# A helical minibinder against a bacterial DUF4911 protein

A tyrosine sits in the middle of the binding site on this bacterial DUF4911 domain-containing protein, offering a ring to pack against and a hydroxyl for hydrogen bonds. A phenylalanine lies one helical turn away, and charged residues flank the pair. All structures and binding outcomes here come from computation, not measurement.

Target sequence: MIHSPPSTSGNHLECLTRKVFRVDRRDIAYFRFTLESYAGMAMVTTLDPGPALVAVLIAPGCEDTVLEVVEALRQEEGLAIDAEKEIHNINKLL

Starting binder, 87 residues: SARLRLHIKIAFRALMAELKKVAGGTKLYKKLEKLAKKIEKSENVADYVSEDLIKLIKKVYKIASPEDQDLIERHFKRLKRLVKRAQ

Backbone model:
Amino acid sequence: MIHSPPSTSGNHLECLTRKVFRVDRRDIAYFRFTLESYAGMAMVTTLDPGPALVAVLIAPGCEDTVLEVVEALRQEEGLAIDAEKEIHNINKLL
Amino acid sequence: SARLRLHIKIAFRALMAELKKVAGGTKLYKKLEKLAKKIEKSENVADYVSEDLIKLIKKVYKIASPEDQDLIERHFKRLKRLVKRAQ
Repeated sequence: MIHSPPSTSGNHLECLTRKVFRVDRRDIAYFRFTLESYAGMAMVTTLDPGPALVAVLIAPGCEDTVLEVVEALRQEEGLAIDAEKEIHNINKLL
Repeated sequence: SARLRLHIKIAFRALMAELKKVAGGTKLYKKLEKLAKKIEKSENVADYVSEDLIKLIKKVYKIASPEDQDLIERHFKRLKRLVKRAQ
């Protein structure tokens, strides 16, 4: 009979998903506070305040919820938000 | 609804962050902070657009740059719209 203990308690942090959005700079605070109000779901970091690019670091299993919230902000609240099509050189924007 | 009340609080937080950017460290902002604490404890969403709050916002607005005036207006307009939906 072979028994293995659980391997880690930190796997969720290692599996974080990162998405980049272009958000009107005047709406960054509302966008950020909205996503961060869902405890443990996401963190938002401003990558470039000019065009305003923001990165959303998403907890495992939360991607669909984050995308639903973002779409609700766009459709129901009228925020100008575009998902950036895969940024190949994100350091170039910093 | 509970979700709508959450978004009212979020819009209010965004407004207060902008007011702090303009008037942080002043007696005017300390008054705003005290009022905000009372508003956030209130079960009445109309308090988020109370005349007492509006008077203080207008004082900060008068000393704000045009860019900060635009941000204050944008955040307050959103707050008003959300409160109206919740009533």

The binder's helix 1 covers the aromatic pair, target Tyr30 and Phe33, with His7, Ile10, Ala11, Arg13, Ala14 and Ala17. Its helix 5 runs along the target's charges, from Arg25, Arg26 and Asp27 to Glu76 and Glu77. Each round changes the best design so far.

## The charged flanks

Round 1 makes E67A and R81L in helix 5. Binder Glu67 forms a salt bridge with target Arg25, and binder Arg81 forms one with target Glu77. The variant scores far below the starting design and is dropped. It cannot be placed reliably on the target. Losing charge pairs at both ends of the helix is a likely cause, though their shares cannot be separated.

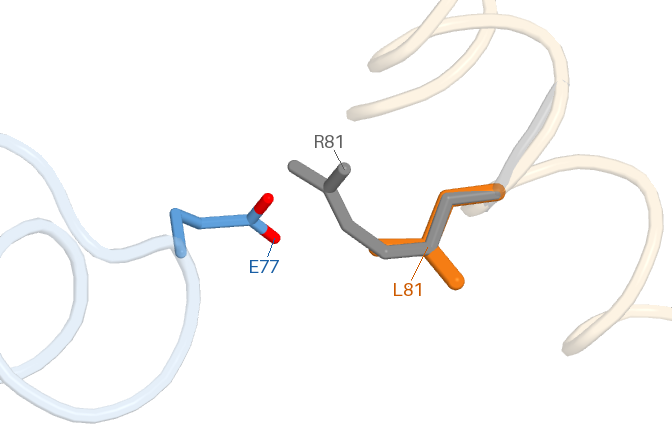
R81L beside target Glu77, with the variant laid onto the earlier pose; the old side chain is gray, the new one orange and the target blue. Each close-up shows one of several predicted models, with close polar atoms joined by dashes; a bond that most other predictions lack is treated as absent in the text.

Round 2 pairs L82V with R85K. Binder Leu82 grazes target Tyr30 and Glu77, while binder Arg85 hydrogen-bonds to the backbone of target Glu76. The pair is expected to hurt and is not kept. Val82 now rests against target Glu77, and Lys85 against target Glu76 without the hydrogen bond. Binder Arg3 gains a salt bridge to target Glu76, but binder His7 loses its bond to target Tyr30. The lost hydrogen bonds may outweigh the gains.

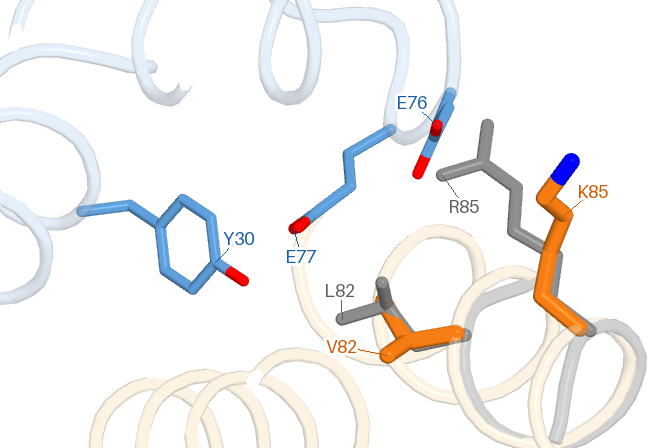
R85K and L82V near target Tyr30, Glu76 and Glu77, with the old binder laid onto the new pose.

Round 3 tries H7Q and A46K. Binder His7 hydrogen-bonds to target Tyr30, and Ala46, in the binder's helix 3, has no lasting target contact. The variant scores above the start, and both changes carry forward. Gln7 hydrogen-bonds to target Glu77, while Lys46 stays out of the interface. A flexible amide is a good donor to a carboxylate, making Gln7 the likelier contributor, although neither change is tested alone.

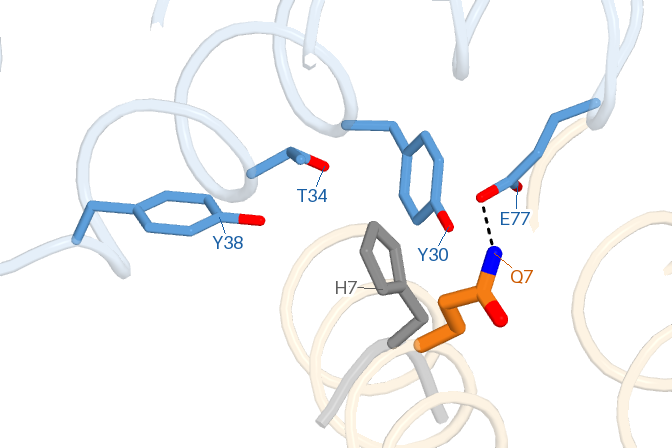
H7Q among target Tyr30, Thr34, Tyr38 and Glu77.

## Around target Arg26 and Glu77

Round 4 combines A17N and R74P. Binder Ala17 lies against target Phe33. Binder Arg74 forms a salt bridge with target Asp27 while pressing against the like-charged target Arg26. The result is far inferior by the score and is set aside, with no dependable bound structure. Proline probably disrupts helix 5 as well as removing the bridge, and polar asparagine may suit the phenyl ring poorly.

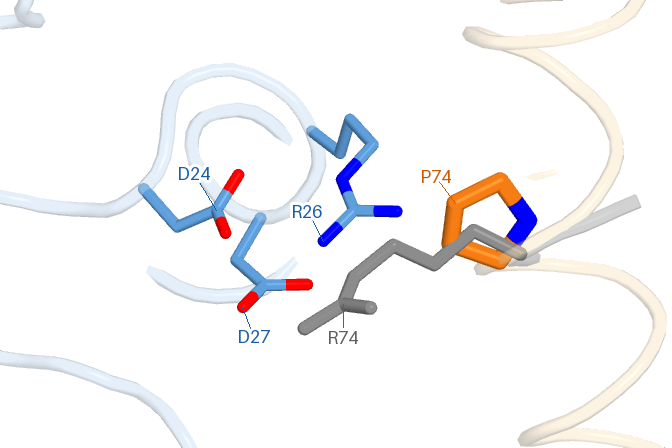
R74P near target Asp24, Arg26 and Asp27, with the variant laid onto the earlier pose.

Round 5 makes E67D and H75N. Binder Glu67 pairs with target Arg25, and binder His75 only brushes target Arg26. Together the changes are expected to hurt badly, and neither is kept. The binding geometry becomes uncertain. Aspartate retains the charge but is one carbon shorter, so it may fail to reach the arginine; this round alone cannot assign the blame.

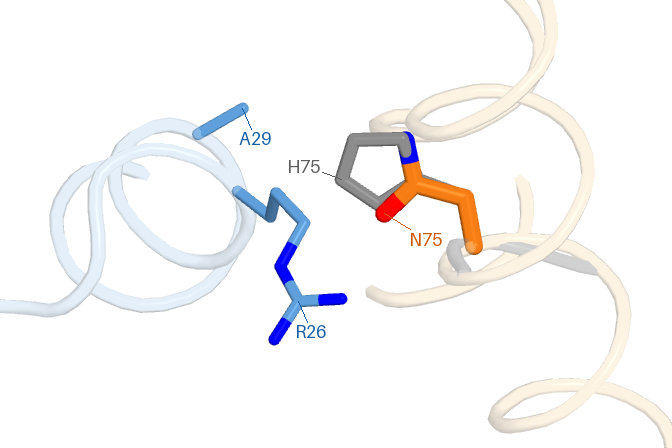
H75N near target Arg26 and Ala29, with the variant laid onto the earlier pose.

Round 6 tests Q7M alone, replacing the binder glutamine that hydrogen-bonds to target Glu77. It scores below the best design so far, so Gln7 stays. Methionine still lies against the glutamate but cannot donate a hydrogen bond, and a nonpolar side chain is probably a poor neighbor for that charge.

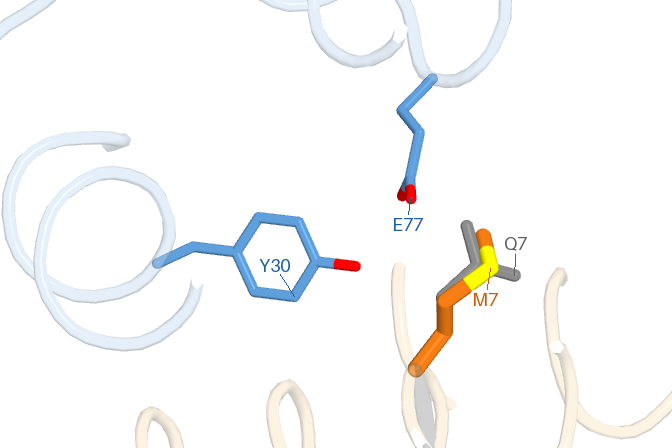
Q7M beside target Tyr30 and Glu77.

Round 7 tests R74H alone. Binder Arg74 bridges to target Asp27 and lies close to the positive charge of target Arg26. Histidine is superior by the score and is adopted. His74 still packs against target Arg26 and now hydrogen-bonds to target Asp27. Being mostly neutral, it plausibly relieves the repulsion while holding on to both partners.

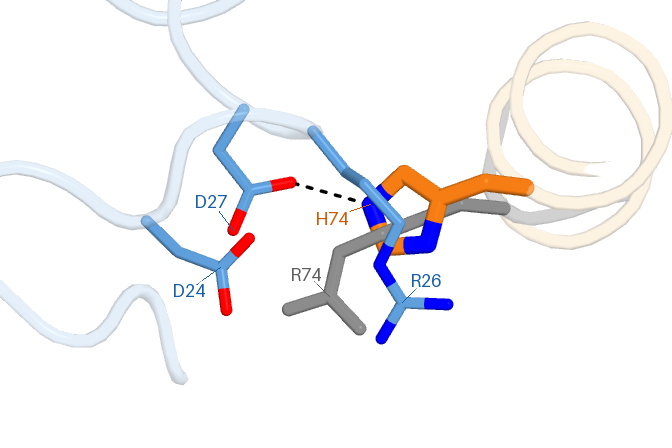
R74H with target Asp24, Arg26 and Asp27.

## Target Tyr30 and its neighbors

Round 8 brings H75E and R78K. Binder His75 lightly touches target Arg26 and Ala29. Binder Arg78 forms a salt bridge with target Asp27 and lies against target Tyr30. The variant scores far below the best design so far and is discarded. No trustworthy complex emerges. Lysine lacks the flat guanidinium group that can serve a carboxylate and a ring together, and Glu75 may be repelled by target Asp27. Either could account for the loss.

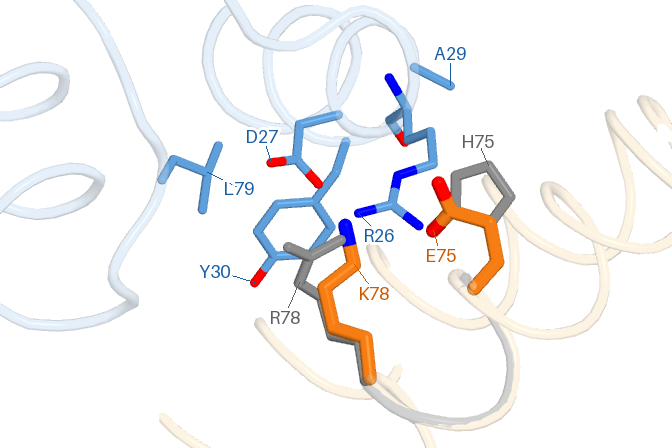
R78K and H75E near target Arg26, Asp27, Ala29 and Tyr30, with the variant laid onto the earlier pose.

Round 9 makes Q7G and I10V in helix 1. Binder Gln7 bonds to target Glu77, and binder Ile10 sits against target Tyr30, Phe33 and Thr34. The variant scores about level, and the best design so far stands. Val10 keeps the same partners, Gly7 only skims target Tyr30, and binder Leu6 gains packing against target Tyr38. The bond from position 7 thus seems dispensable here, perhaps because the new packing compensates.

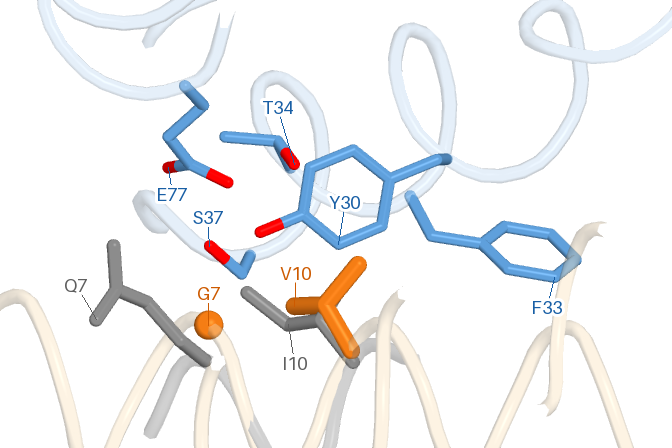
I10V and Q7G with target Tyr30, Phe33, Thr34, Ser37 and Glu77.

Round 10 combines D70Y and L82P. Binder Asp70 forms a salt bridge with target Arg26, and binder Leu82 has only a glancing contact with target Tyr30. The combination is expected to hurt greatly and is dropped. Its position on the target is unresolved. Tyrosine replaces a charge partner with bulk, while proline may distort the end of helix 5.

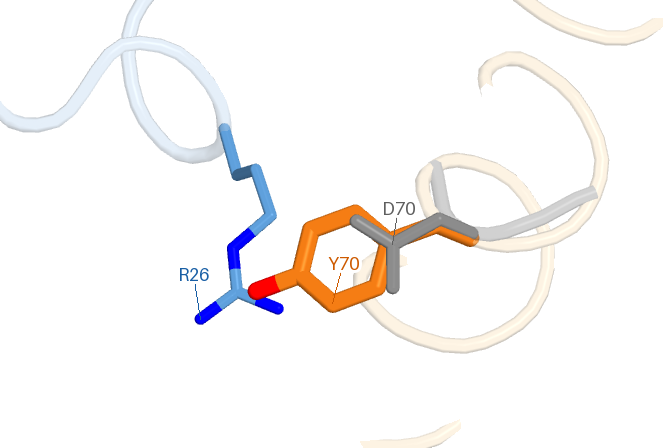
D70Y beside target Arg26, with the variant laid onto the earlier pose.

Round 11 tries Q7L and D70N, changing the binder residues that hydrogen-bond to target Glu77 and pair with target Arg26, respectively. It is far inferior by the score and is not kept. Leu7 hardly reaches target Tyr30 and Glu77, and Asn70 hardly reaches target Arg26, though binder Arg85 gains a salt bridge to target Glu77. Asparagine is about the size of aspartate, so the missing charge is a reasonable suspect. Leucine may add a penalty, as methionine does at that position.

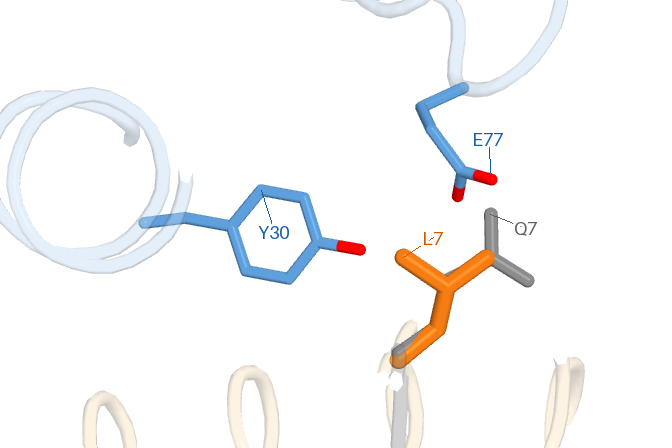
Q7L beside target Tyr30 and Glu77.

Round 12 pairs A11V with R78N. Binder Ala11 and Arg78 both lie against target Tyr30, and the arginine also bridges to target Asp27. The variant scores far below the best design so far and is rejected. Its binding mode is too uncertain to read contacts from. Short, neutral asparagine cannot reproduce the salt bridge, and branched valine may crowd the tyrosine.

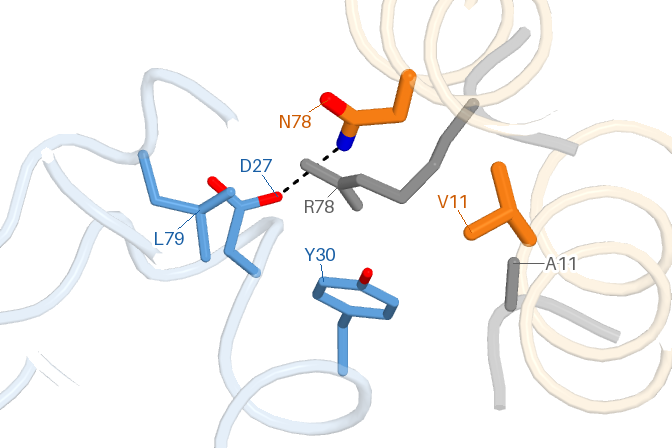
R78N and A11V with target Asp27, Tyr30 and Leu79.

## Helix 1 by target Ser37 and Phe33

Round 13 makes the single change L6Q, where the binder's leucine just reaches target Ser37. It is expected to make little difference, and Leu6 is retained. Gln6 has the same faint contact, suggesting that this rim position accepts polar and nonpolar side chains alike.

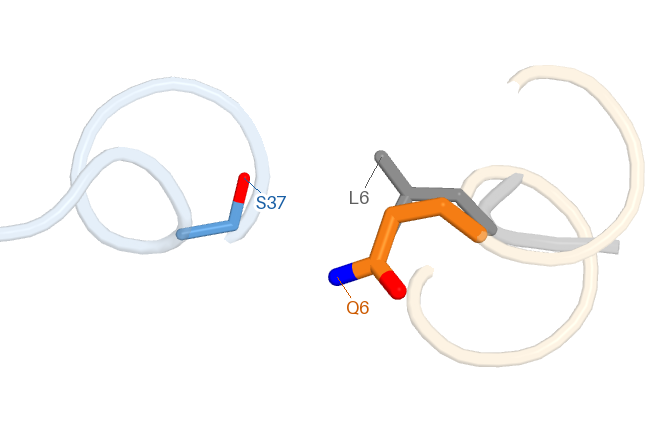
L6Q beside target Ser37.

Round 14 makes the single change R13Y, where the binder's arginine lies against target Phe33. Tyrosine is far inferior by the score, so Arg13 remains. Tyr13 packs against the same ring, and the contacts do not explain the loss.

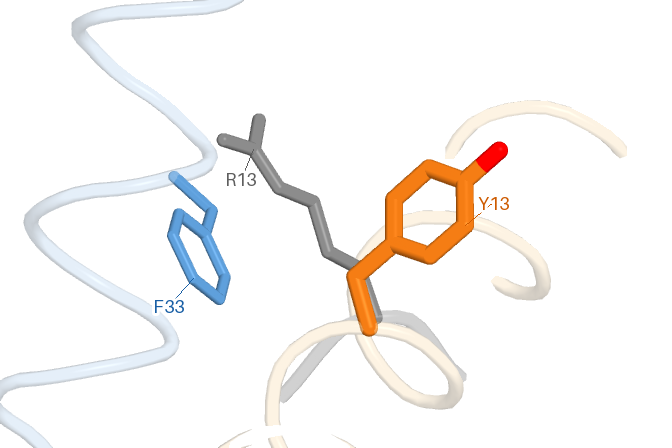
R13Y beside target Phe33.

## The target helix from Arg26 to Phe33

Round 15 combines D52E and H75N. Asp52, in the binder's helix 4, makes no persistent target contact, and binder His75 grazes target Arg26 and Ala29. The variant scores above the best design so far, and both changes are kept. Asn75 hydrogen-bonds to the backbone of target Arg26, binder Ala14 regains packing against target Tyr30, and Glu52 stays out of contact. The backbone bond is the most apparent explanation, though it is not isolated. Since H75N also appears in round 5, suspicion for that loss shifts toward E67D, with the caveat that the binder's neighboring position 74 differs between the rounds.

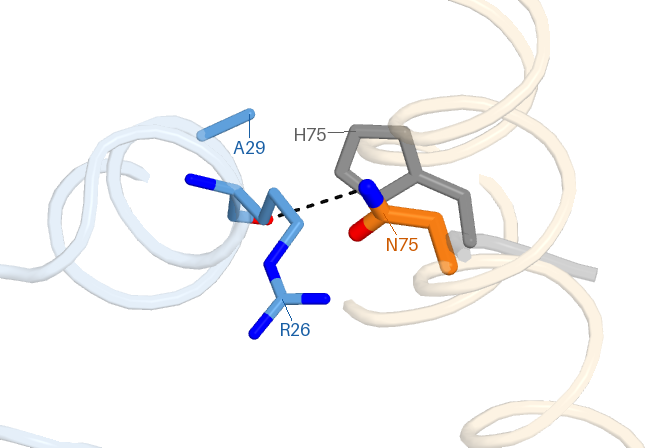
H75N with target Arg26 and Ala29.

Round 16 brings A14F and E18L. Binder Ala14 sits against target Ala29 and Tyr30, and binder Glu18 brushes target Ala29. The pair is expected to hurt severely and is dropped. Phe14 keeps the alanine's partners and adds target Phe33, while Leu18 makes no stable contact. Binder Leu6, Gln7 and Ile10 gain contacts with target Tyr38, Glu76 and Ser37, respectively. Meanwhile binder Ile10, Ala17 and Leu71 lose their respective packing against target Tyr30, Phe33 and Arg26. The large ring probably shifts the binder out of its close fit.

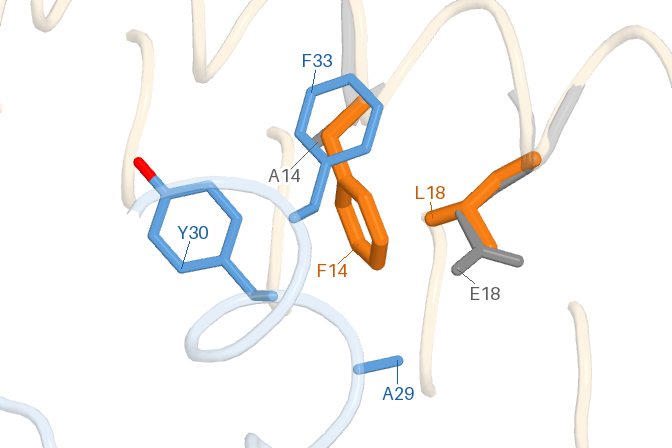
A14F and E18L near target Ala29, Tyr30 and Phe33, with the old binder laid onto the new pose.

Round 17 tests H74K, replacing the binder histidine that lies against target Arg26 and hydrogen-bonds to target Asp27. Lysine scores far below histidine, which stays. No reliable placement is found. Restoring a positive charge beside target Arg26 probably restores the repulsion. Arginine does support a bound model here, perhaps because its broader head group engages target Asp27 better than lysine can.

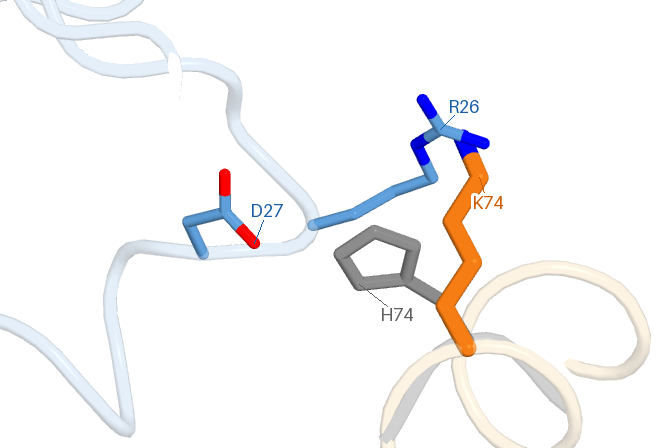
H74K near target Arg26 and Asp27, with the variant laid onto the earlier pose.

## The whole interface

The best design overall comes from round 15. It carries H7Q, A46K, D52E, R74H and H75N, scores far above the start, and has a confidently predicted interface.

Final sequence: SARLRLQIKIAFRALMAELKKVAGGTKLYKKLEKLAKKIEKSENVKDYVSEELIKLIKKVYKIASPEDQDLIEHNFKRLKRLVKRAQ

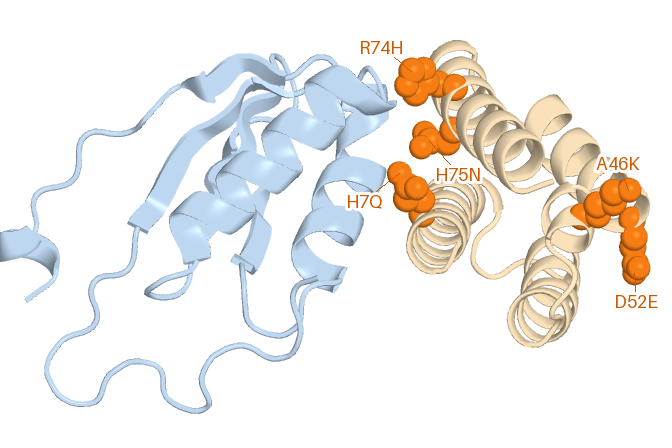
The final complex, with the target pale blue, the binder pale orange and side chains that differ from the start as orange spheres.

Over target Tyr30 and Phe33, the predictions favor a close-fitting helix 1, with a branched aliphatic residue at binder position 10, small alanines at 11, 14 and 17, and arginine over tyrosine at 13. Glutamine at binder position 7, facing target Glu77, is preferred to histidine or a long nonpolar side chain, although glycine is tolerated alongside Val10. Binder position 6 appears permissive.

Along helix 5, they favor partners matched to the target's charges: Glu67 for target Arg25, Asp70 for target Arg26, and Arg78 for target Asp27 and Tyr30. Between these, binder Leu71 packs against target Arg26, while the largely neutral His74 and Asn75 hydrogen-bond to target Asp27 and the backbone of target Arg26, respectively.

The predictions disfavor positive charge at binder position 74. On the less direct evidence of paired changes, they also disfavor shortening or neutralizing the binder's salt-bridging residues at 67, 70 and 78, placing proline in helix 5, and enlarging the alanines that face the target's aromatic rings.